Mutations in a Seventy-Residue Minibinder Against the Acetyltransferase RimI

Trp53 was the most distinctive residue of the site studied here: a large aromatic side chain on a strand of the target, close to a helix that offered Ala106 beside it. The target was the ribosomal protein S18 acetylase RimI from Micrococcaceae, an enzyme that acetylates the N-terminus of a ribosomal protein. Around Trp53, the target presented its N-terminal strand, from Met1 to Pro7, and a helix bearing Arg101, Ala102, Glu105, Ala106 and Glu109. The site therefore combined exposed strand backbone, small greasy patches and charged side chains.

The target sequence was: MSITIRPATAADYDDVARITREAYVHGGHIAEGDGYLDMLGDVAHRARHAVVWVAELDGKVAGSVALTFEGQEYSDIARAGELEFRMLAVDPAIQRAGIGRAMVEAIVEYARTVEGIHAVSLTSIENMTNAHRLYESLGFERIRERDWKHEDTGLFVFVKTLES

The binder was a minibinder of 70 residues. In the starting design its strand 1 lay along the target's N-terminal strand, with backbone hydrogen bonds from Ala10, Thr12 and Glu14 to Ile3 and Ile5. Ile13 sat against Trp53 and Ala106, while strands 2 and 3 reached the target's helix through Leu24 and Leu34. No binding was measured for any design described here; structures and effects alike were computed. The starting design served as the initial running best.

The starting sequence was: VERPEPDVVAITIEDPAGERATTLFYLRQDDGTLVPLARMAARLARGELGAYFARADEVRRELAEELRRQ

Folding the sequences together gives this model.
């Protein structure tokens, strides 16, 4: 099995929008018709203001993630020295290929190469327990003092400190 | 008792400028944990990504074969 993680191009934007919307609707995290779906679909804007990656499985787009840093438009929680990732999504039609795990592994390895970055951080909805297990299995820890809320939705912050 | 096939995962990261690629090779454990096996990296001339990916896939298969012999 070969997974390629690369910067998104304009040719990918429709696939990224579809995958992100489907993953979040299938997961029961947002309802169809929610205004948040419009934001998830604006991939061209996201790519101008953050690093957007796609994951390909055997040449087909199967996942996407956005990378951000302290002070950038798409950063919710990044502190100095943190690479934050957001909007991690895997095509729900592609199962048991490990795309989500591969993307997080790639983010961690990429972060080791970025000068001034000492940790990777993310926000996860409190009820996404399978995602929490994935992050913990990859060495991320929930930082309880960084818990927060958005519109009554509880959000956990996970951080992996990098060793160099 | 059956021995499962080794599950070697190749994760290739492209630099945003498209000038470098790095492939990380892992053995996937039954619990989904990834154990590092190898790293392959190259600085690429224009149009070399296809050949790099083909070589990375060959290395992944070679690692799986090597593990199978053990």
């Amino acid at each position: 099995m070969s997974i390629t993680i690369r910067p998104a191009t304009a040719a990918d934007y429709d696939d990224v929008a579809r995958i992100t919307r489907e993953a979040y609707v299938h997961g029961g995290h947002i309802a169809e018709g929610d205004g948040y779906l419009d934001m998830l679909g604006d991939v061209a804007h996201r790519a101008r203001h953050a690093v957007v990656w796609v994951a390909e499985l055997d040449g087909k787009v199967a996942g996407s993630v956005a990378l951000t840093f302290e002070g950038q438009e798409y950063s919710d929680i990044a502190r100095a020295g943190e690479l934050e990732f957001r909007m991690l999504a895997v095509d729900p039609a592609i199962q048991r290929a490990g795309i989500g795990r591969a993307m997080v592994e790639a983010i961690v390895e990429y972060a080791r190469t970025v000068e001034g970055i000492h940790a990777v951080s993310l926000t996860s909805i409190e009820n996404m327990t399978n995602a929490h297990r994935l992050y913990e299995s990859l060495g991320f820890e929930r930082i309880r003092e960084r818990d927060w809320k958005h519109e009554d939705t509880g959000l956990f912050v996970f951080v992996k400190t990098l060793e160099s | 008792v059956e021995r499962p096939e080794p599950d070697v995962v190749a994760i290739t990261i492209e630099d945003p400028a498209g000038e470098r690629a790095t492939t990380l090779f892992y053995l996937r454990q039954d619990d989904g944990t990834l154990v590092p096996l190898a790293r392959m990296a190259a600085r690429l001339a224009r149009g070399e990504l296809g050949a790099y990916f083909a070589r990375a896939d060959e290395v992944r298969r070679e690692l799986a074969e090597e593990l199978r012999r053990q």

The mutation Ala10→Val was made in strand 1 of the binder. This mutant was a poorer predicted binder, and the starting design was retained. Ala10 had shared backbone hydrogen bonds with the target's Ile3, but the contacts of Val10 could not be modelled reliably. Valine is larger than alanine, and the added bulk may have been poorly tolerated so close to the target strand.

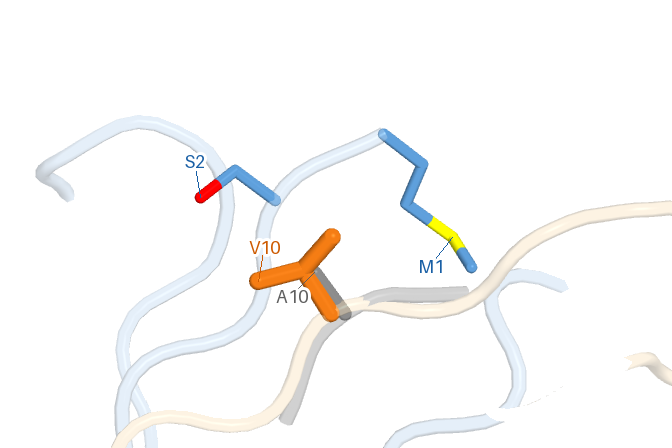
Close-up of Ala10→Val, with the old side chain in gray, the new one in orange and the target's Met1 and Ser2 in blue. In every panel, a dashed line is a polar contact in that particular model; only those that persist from model to model count as bonds in the text.

Two mutations were then combined, Glu14→Asp in strand 1 and Leu34→Lys in strand 3. Predicted binding was weaker, so the running best did not change. Glu14 had paired through its backbone with the target's Ile5 and rested against Arg6, while Leu34 had lain against Arg101 and Glu105. Neither new contact set was predicted with confidence. Lys34 would have brought a positive charge near Arg101, a possible cost, but the two mutations were not separated.

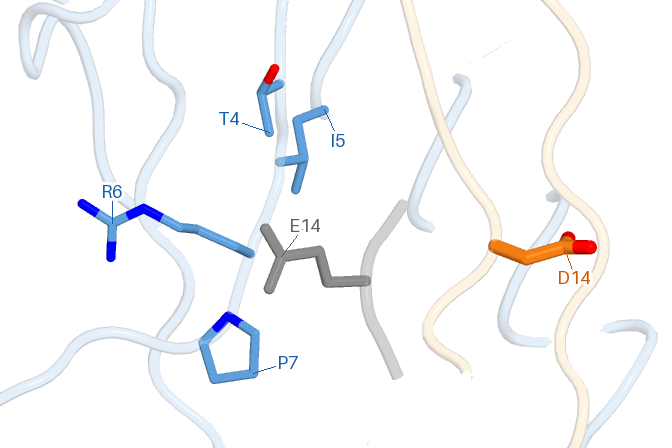
Close-up of Glu14→Asp, laid onto the earlier design's pose, with the target's Thr4, Ile5, Arg6 and Pro7.

In strand 2, the mutant carried Arg28→His. It was predicted to bind more weakly than the running best and was set aside. Arg28 had made only light contact with the target's Met1, Ala97 and Gly98, and no dependable placement was obtained for His28. Histidine is shorter than arginine and usually carries less positive charge, so it may have reached this edge of the site less well.

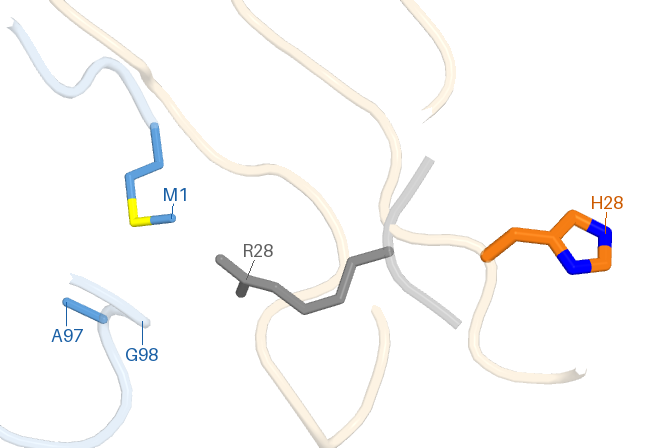
Close-up of Arg28→His, laid onto the earlier design's pose, with the target's Met1, Ala97 and Gly98.

The following mutant paired Glu14→Leu in strand 1 with Gln29→Asp in strand 2. Together these mutations were computed to be favorable, and the double mutant became the running best. Leu14 kept the backbone hydrogen bond to the target's Ile5 and the contact with Arg6, and it added a contact with Thr4. Residue 29 had no steady contact with the target before or after. The extra hydrophobic surface of leucine may have helped, although the share of each mutation remained unknown.

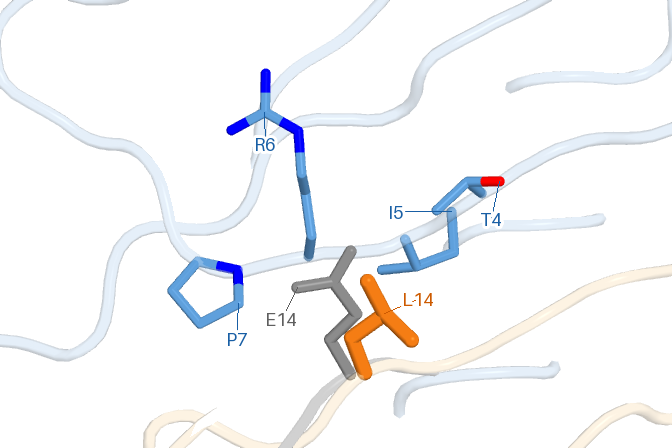
Close-up of Glu14→Leu, with the target's Thr4, Ile5, Arg6 and Pro7.

Ile13→Lys in strand 1 and Leu34→Phe in strand 3 were introduced together. The mutant was a far poorer predicted binder, and the running best stood. Ile13 had filled a place against the target's Trp53, Ala106 and Glu109, and Leu34 had touched Arg101. Both replacements lacked a trustworthy modelled position. A charged lysine was probably ill suited to the greasy surface of Trp53 and Ala106; what phenylalanine contributed could not be told.

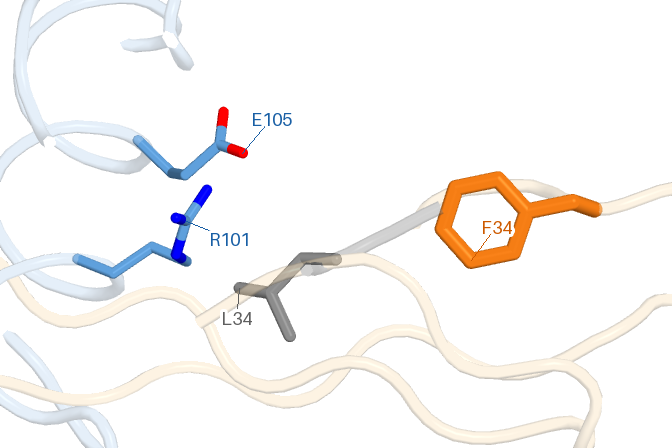
Close-up of Leu34→Phe, laid onto the earlier design's pose, with the target's Arg101 and Glu105.

The loop after strand 1 received Asp15→Asn and Pro16→Val. Predicted binding was much weaker, and neither mutation was carried forward. Asp15 and Pro16 had each made only slight contact with the target's Pro7, and the mutant's own contacts were left uncertain. So small a contact did not account for so large a loss, and the pair gave no way of dividing it.

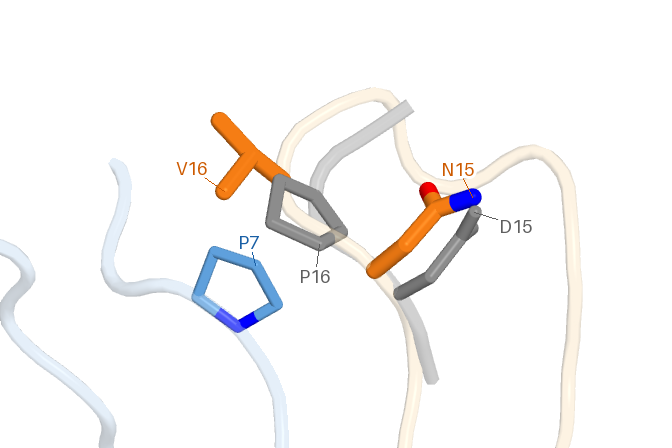
Close-up of Pro16→Val and Asp15→Asn, with the target's Pro7.

Another mutant joined Thr12→Met in strand 1 to Arg60→Asn in helix 1. The combination was computed to be highly unfavorable, which left the running best in place. Thr12 had formed backbone hydrogen bonds with the target's Ile3 and Ile5, and Arg60 had lightly touched Met1. The model gave no reliable contacts for either new residue. Methionine is bulkier than threonine, which may have disturbed the strand, but the loss of arginine's charge at position 60 could equally have mattered.

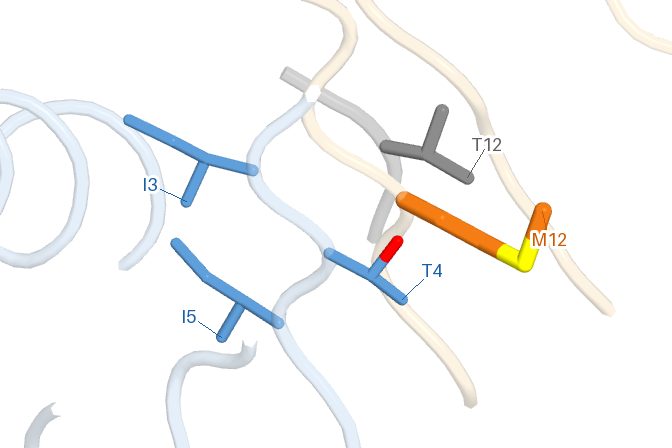
Close-up of Thr12→Met, with the target's Ile3, Thr4 and Ile5.

Isoleucine was placed at two positions at once, through Ala10→Ile in strand 1 and Pro16→Ile in the loop. This mutant was predicted to bind more weakly, and the running best was kept. Ile10 preserved the backbone hydrogen bonds to the target's Met1 and Ile3 and gained a contact with Ser2, and Ile16 pressed more firmly on Pro7. Elsewhere, the binder's Leu24 lost its contact with Glu109. That loss may have contributed, but the contacts as a whole did not explain the result.

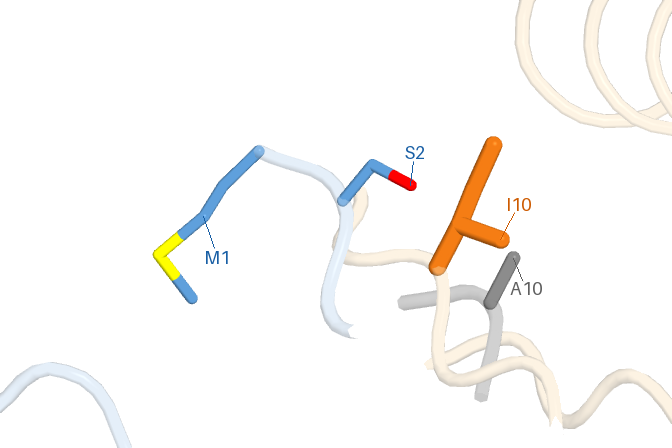
Close-up of Ala10→Ile, with the target's Met1 and Ser2.

Ala10→Lys in strand 1 was tested alongside Tyr26→Met in strand 2. The result was a far poorer predicted binder, and the earlier residues were retained. Ala10 had paired with Met1 and Ile3 of the target, while Tyr26 had rested against Glu105. Neither substitute could be placed with confidence. Methionine lacks the polar hydroxyl of tyrosine, which may have been useful beside Glu105, though the long, charged lysine was a second possible cause.

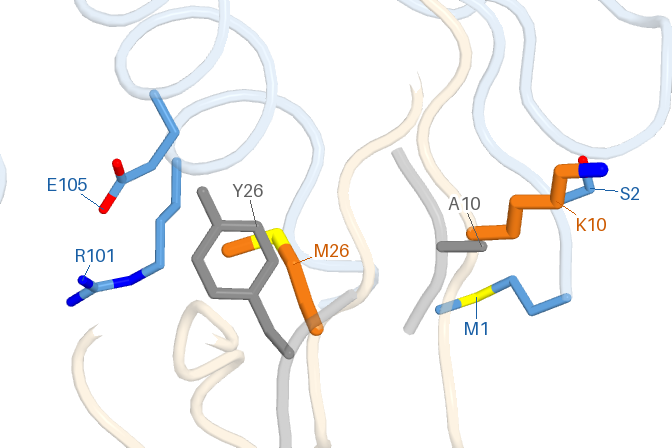
Close-up of Ala10→Lys and Tyr26→Met, with the target's Met1, Ser2, Arg101 and Glu105.

A single mutation, Ile13→Met, was made in strand 1. Predicted binding was weaker than in the running best, which therefore remained unchanged. Met13 still touched the target's Trp53 and Ala106, but exchanged Glu109 for Tyr110, and the binder's Ile11 gained a contact with Ile3. The tally of contacts offered no clear reason for the decline. Hydrophobic character alone was evidently not enough to match isoleucine in the prediction.

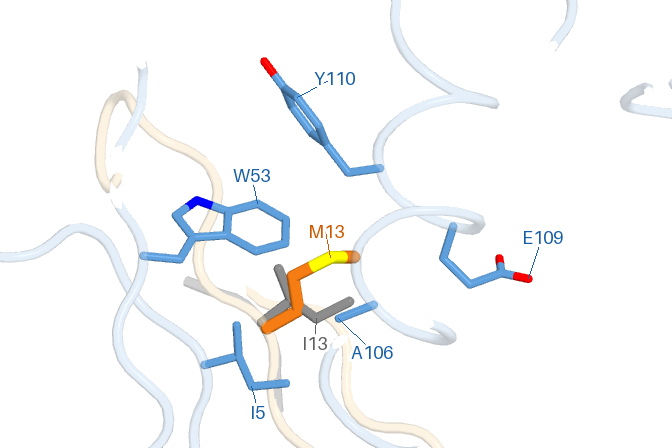
Close-up of Ile13→Met, with the target's Ile5, Trp53, Ala106, Glu109 and Tyr110.

Tyrosine replaced leucine twice in the next mutant, as Leu14→Tyr in strand 1 and Leu34→Tyr in strand 3. Its predicted binding was much weaker, and both leucines were kept. Leu14 had covered the target's Thr4 and Arg6 while its backbone bonded to Ile5, and Leu34 had touched Arg101. No firm contacts emerged for the tyrosines. Each brought a polar hydroxyl to a place held by a purely hydrophobic side chain, a possible penalty at either position.

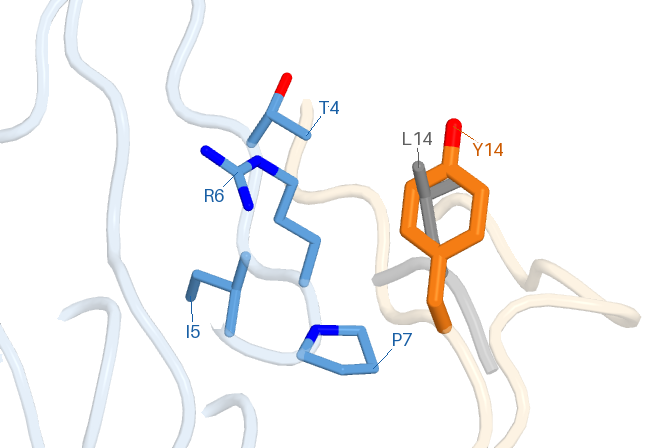
Close-up of Leu14→Tyr, with the target's Thr4, Ile5, Arg6 and Pro7.

Tyr26→Phe, in strand 2, was tested alone. It was computed to be highly unfavorable, and Tyr26 stayed in the running best. Tyr26 had lain against the target's Glu105, and the position of Phe26 was not predicted reliably. Because phenylalanine differs from tyrosine only in lacking the hydroxyl, this mutant suggested that the polar group, and not just the aromatic ring, was valuable near Glu105.

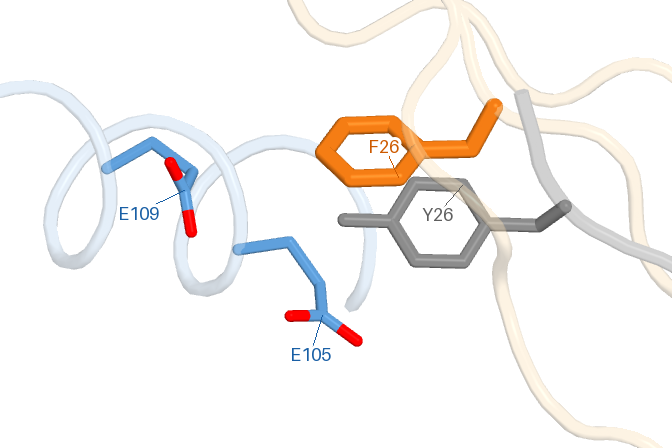
Close-up of Tyr26→Phe, laid onto the earlier design's pose, with the target's Glu105 and Glu109.

The same Tyr26→Phe mutation was also combined with Leu34→Tyr in strand 3. The double mutant was predicted to bind far more weakly than the running best, and it was not adopted. The contacts at stake were again those of Tyr26 with Glu105 and of Leu34 with Arg101, and the new ones were unresolved. Loss of the hydroxyl at position 26 was a sufficient candidate cause, since that mutation had been strongly unfavorable alone. The effect of Tyr34 stayed hidden behind it.

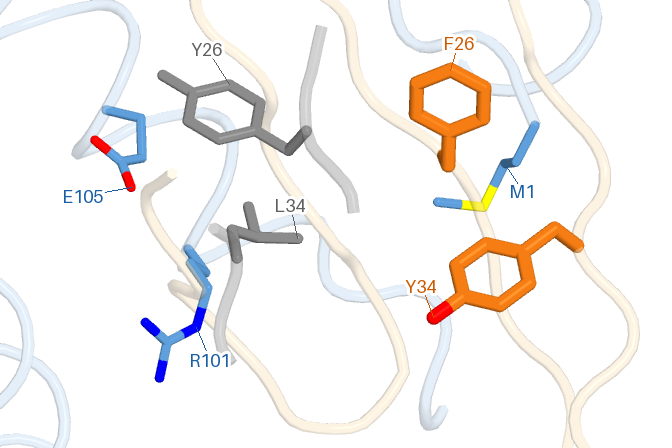
Close-up of Leu34→Tyr and Tyr26→Phe, laid onto the earlier design's pose, with the target's Met1, Arg101 and Glu105.

Leu14→Gly in strand 1 was joined to Arg60→Leu in helix 1. This was a far poorer predicted binder, and the running best persisted. Leu14 had contacted the target's Thr4 and Arg6, and Arg60 had lightly touched Met1; the replacements had no dependable modelled contacts. Glycine has no side chain with which to cover Thr4 and Arg6, a likely loss, but the removal of charge at position 60 was not tested separately.

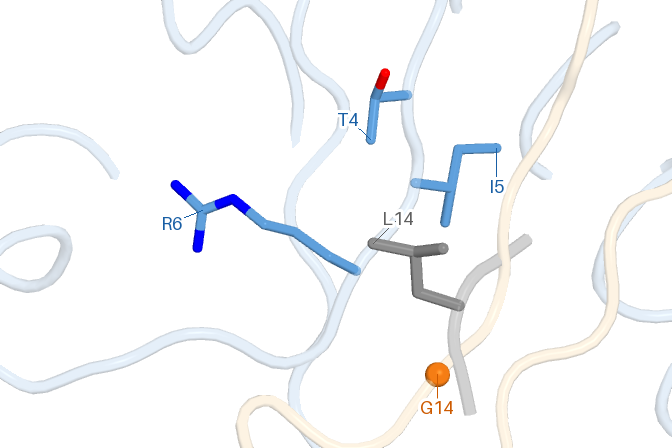
Close-up of Leu14→Gly, with the target's Thr4, Ile5 and Arg6.

In a further double mutant, Ile13→Tyr in strand 1 accompanied Gly32→Glu in strand 3. Predicted binding was much weaker, so neither mutation was kept. Ile13 had sat against the target's Trp53, Ala106 and Glu109, and the backbone of Gly32 had formed a hydrogen bond to Arg101. The mutant's interface could not be resolved. Tyrosine is larger and more polar than isoleucine and may not have fitted this patch, while the new side chain at position 32 was another possible source of trouble.

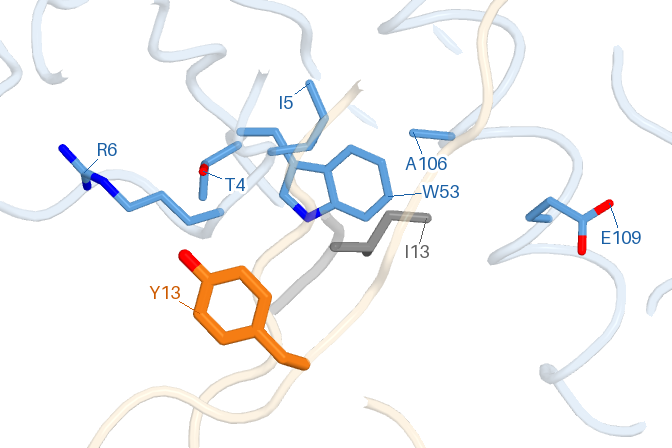
Close-up of Ile13→Tyr, laid onto the earlier design's pose, with the target's Thr4, Ile5, Arg6, Trp53, Ala106 and Glu109.

Leu34→Glu, in strand 3, was made as a single mutation. The mutant was predicted to bind far more weakly, and Leu34 was retained. Leu34 had touched the target's Arg101, an apparently inviting partner for a negative charge, yet Glu34 had no reliably predicted contact. The nearby Glu105 carries the same charge as the new residue, and this repulsion may have outweighed any attraction to Arg101.

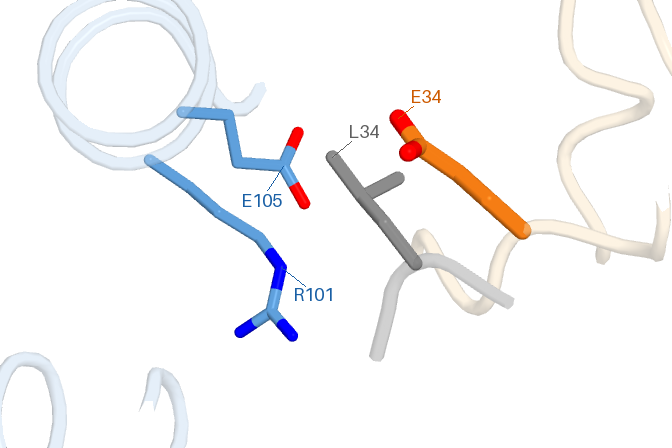
Close-up of Leu34→Glu, with the target's Arg101 and Glu105.

Helix 1 of the binder was altered by Phe53→Lys. The mutation was computed to be highly favorable, and the mutant became the running best. Phe53 had made only a faint contact with the target's Thr4, whereas Lys53 formed a salt bridge with Glu56. In the same model, the binder's Leu14 also touched Pro7 and its Asp57 gained a hydrogen bond to Ser2. The pairing of opposite charges was the most plausible reason for the large gain.

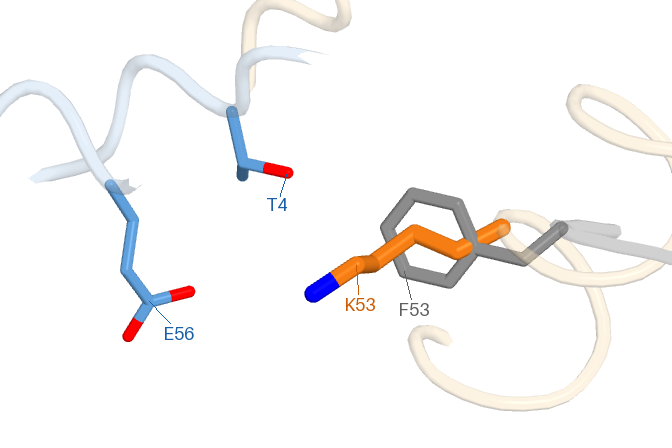
Close-up of Phe53→Lys, with the target's Thr4 and Glu56.

Val1→Met at the binder's N-terminus was combined with Leu34→Trp in strand 3. The pair made a better predicted binder, and it was carried forward as the running best. Residue 1 had no steady contact with the target in either form. Trp34 kept the contact with Arg101, gave up Glu105 and gained Gly98 and Ala102. The binder's Arg60 also gained a hydrogen bond to Ser2, while the backbone bond from Gly32 to Arg101 was lost. The broad aromatic surface of tryptophan may have favored the new contacts, but the mutations were not tested apart.

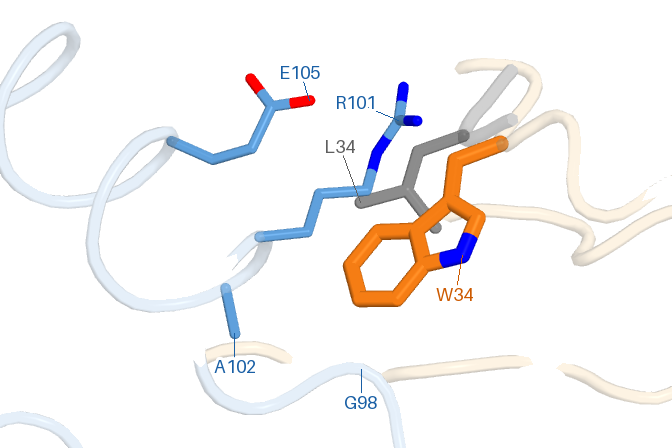
Close-up of Leu34→Trp, with the target's Gly98, Arg101, Ala102 and Glu105.

Arg39→Glu reversed a charge in strand 3. Predicted binding was much weaker, and Arg39 was kept. Arg39 had formed a salt bridge with the target's Glu109, while the contacts of Glu39 were not reliably modelled. Two negative charges would have faced each other here, and their repulsion probably contributed to the loss.

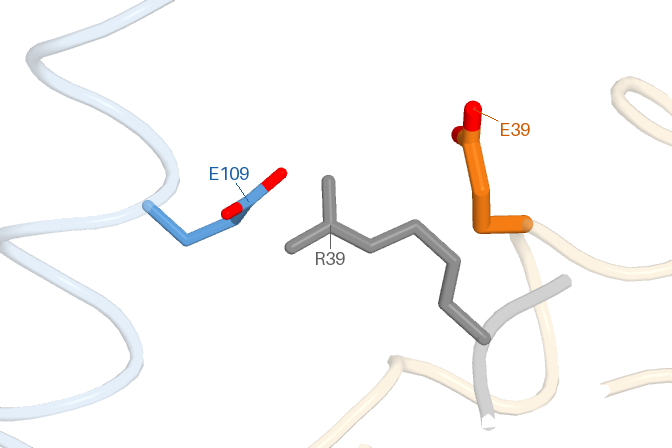
Close-up of Arg39→Glu, laid onto the earlier design's pose, with the target's Glu109.

The overall best was thus the mutant carrying Val1→Met, Glu14→Leu, Gln29→Asp, Leu34→Trp and Phe53→Lys. It was predicted to bind far more tightly than the starting design, and its interface was modelled with confidence.

The sequence of the overall best design was: MERPEPDVVAITILDPAGERATTLFYLRDDDGTWVPLARMAARLARGELGAYKARADEVRRELAEELRRQ

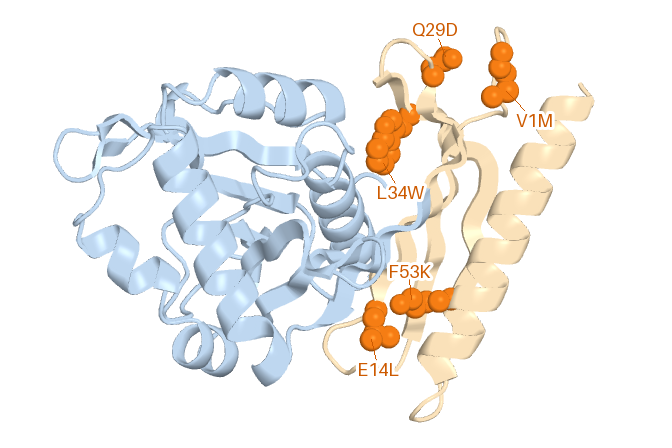
The whole complex, with the target in pale blue, the binder in pale orange and the side chains that differ from the starting design as orange spheres.

Taken together, the predictions favored a binder whose strand 1 paired closely with the target's N-terminal strand. Residues 8, 10, 12 and 14 carried the backbone hydrogen bonds. Alanine was the best residue tried at position 10: valine alone was unfavorable, and isoleucine and lysine failed in combinations. Threonine was likewise preferred at position 12, on the evidence of one double mutant. At position 13, isoleucine suited the patch formed by Trp53, Ala106 and Glu109; methionine alone was poorer, and lysine and tyrosine appeared only in strongly unfavorable pairs. Leucine was favored at position 14, against Arg6 and Pro7, although its gain had come together with a change at position 29.

Toward the target's helix, the predictions called for tyrosine at position 26, hydroxyl included, beside Glu105. They also favored a broad hydrophobic side chain at position 34, where tryptophan was the best residue tried, though it arrived with another mutation. Aromaticity alone was no guarantee there, since phenylalanine and tyrosine occurred in unfavorable combinations, and glutamate failed alone. Positive side chains were favored opposite the target's acidic residues, with Lys53 facing Glu56 and Arg39 facing Glu109. Arginine was also preferred at position 28, near Ala97, and more tentatively at position 60, near Ser2. The changes to avoid were negative charge facing Glu109, lysine against the Trp53 patch and, with less certainty, alterations to the loop at positions 15 and 16.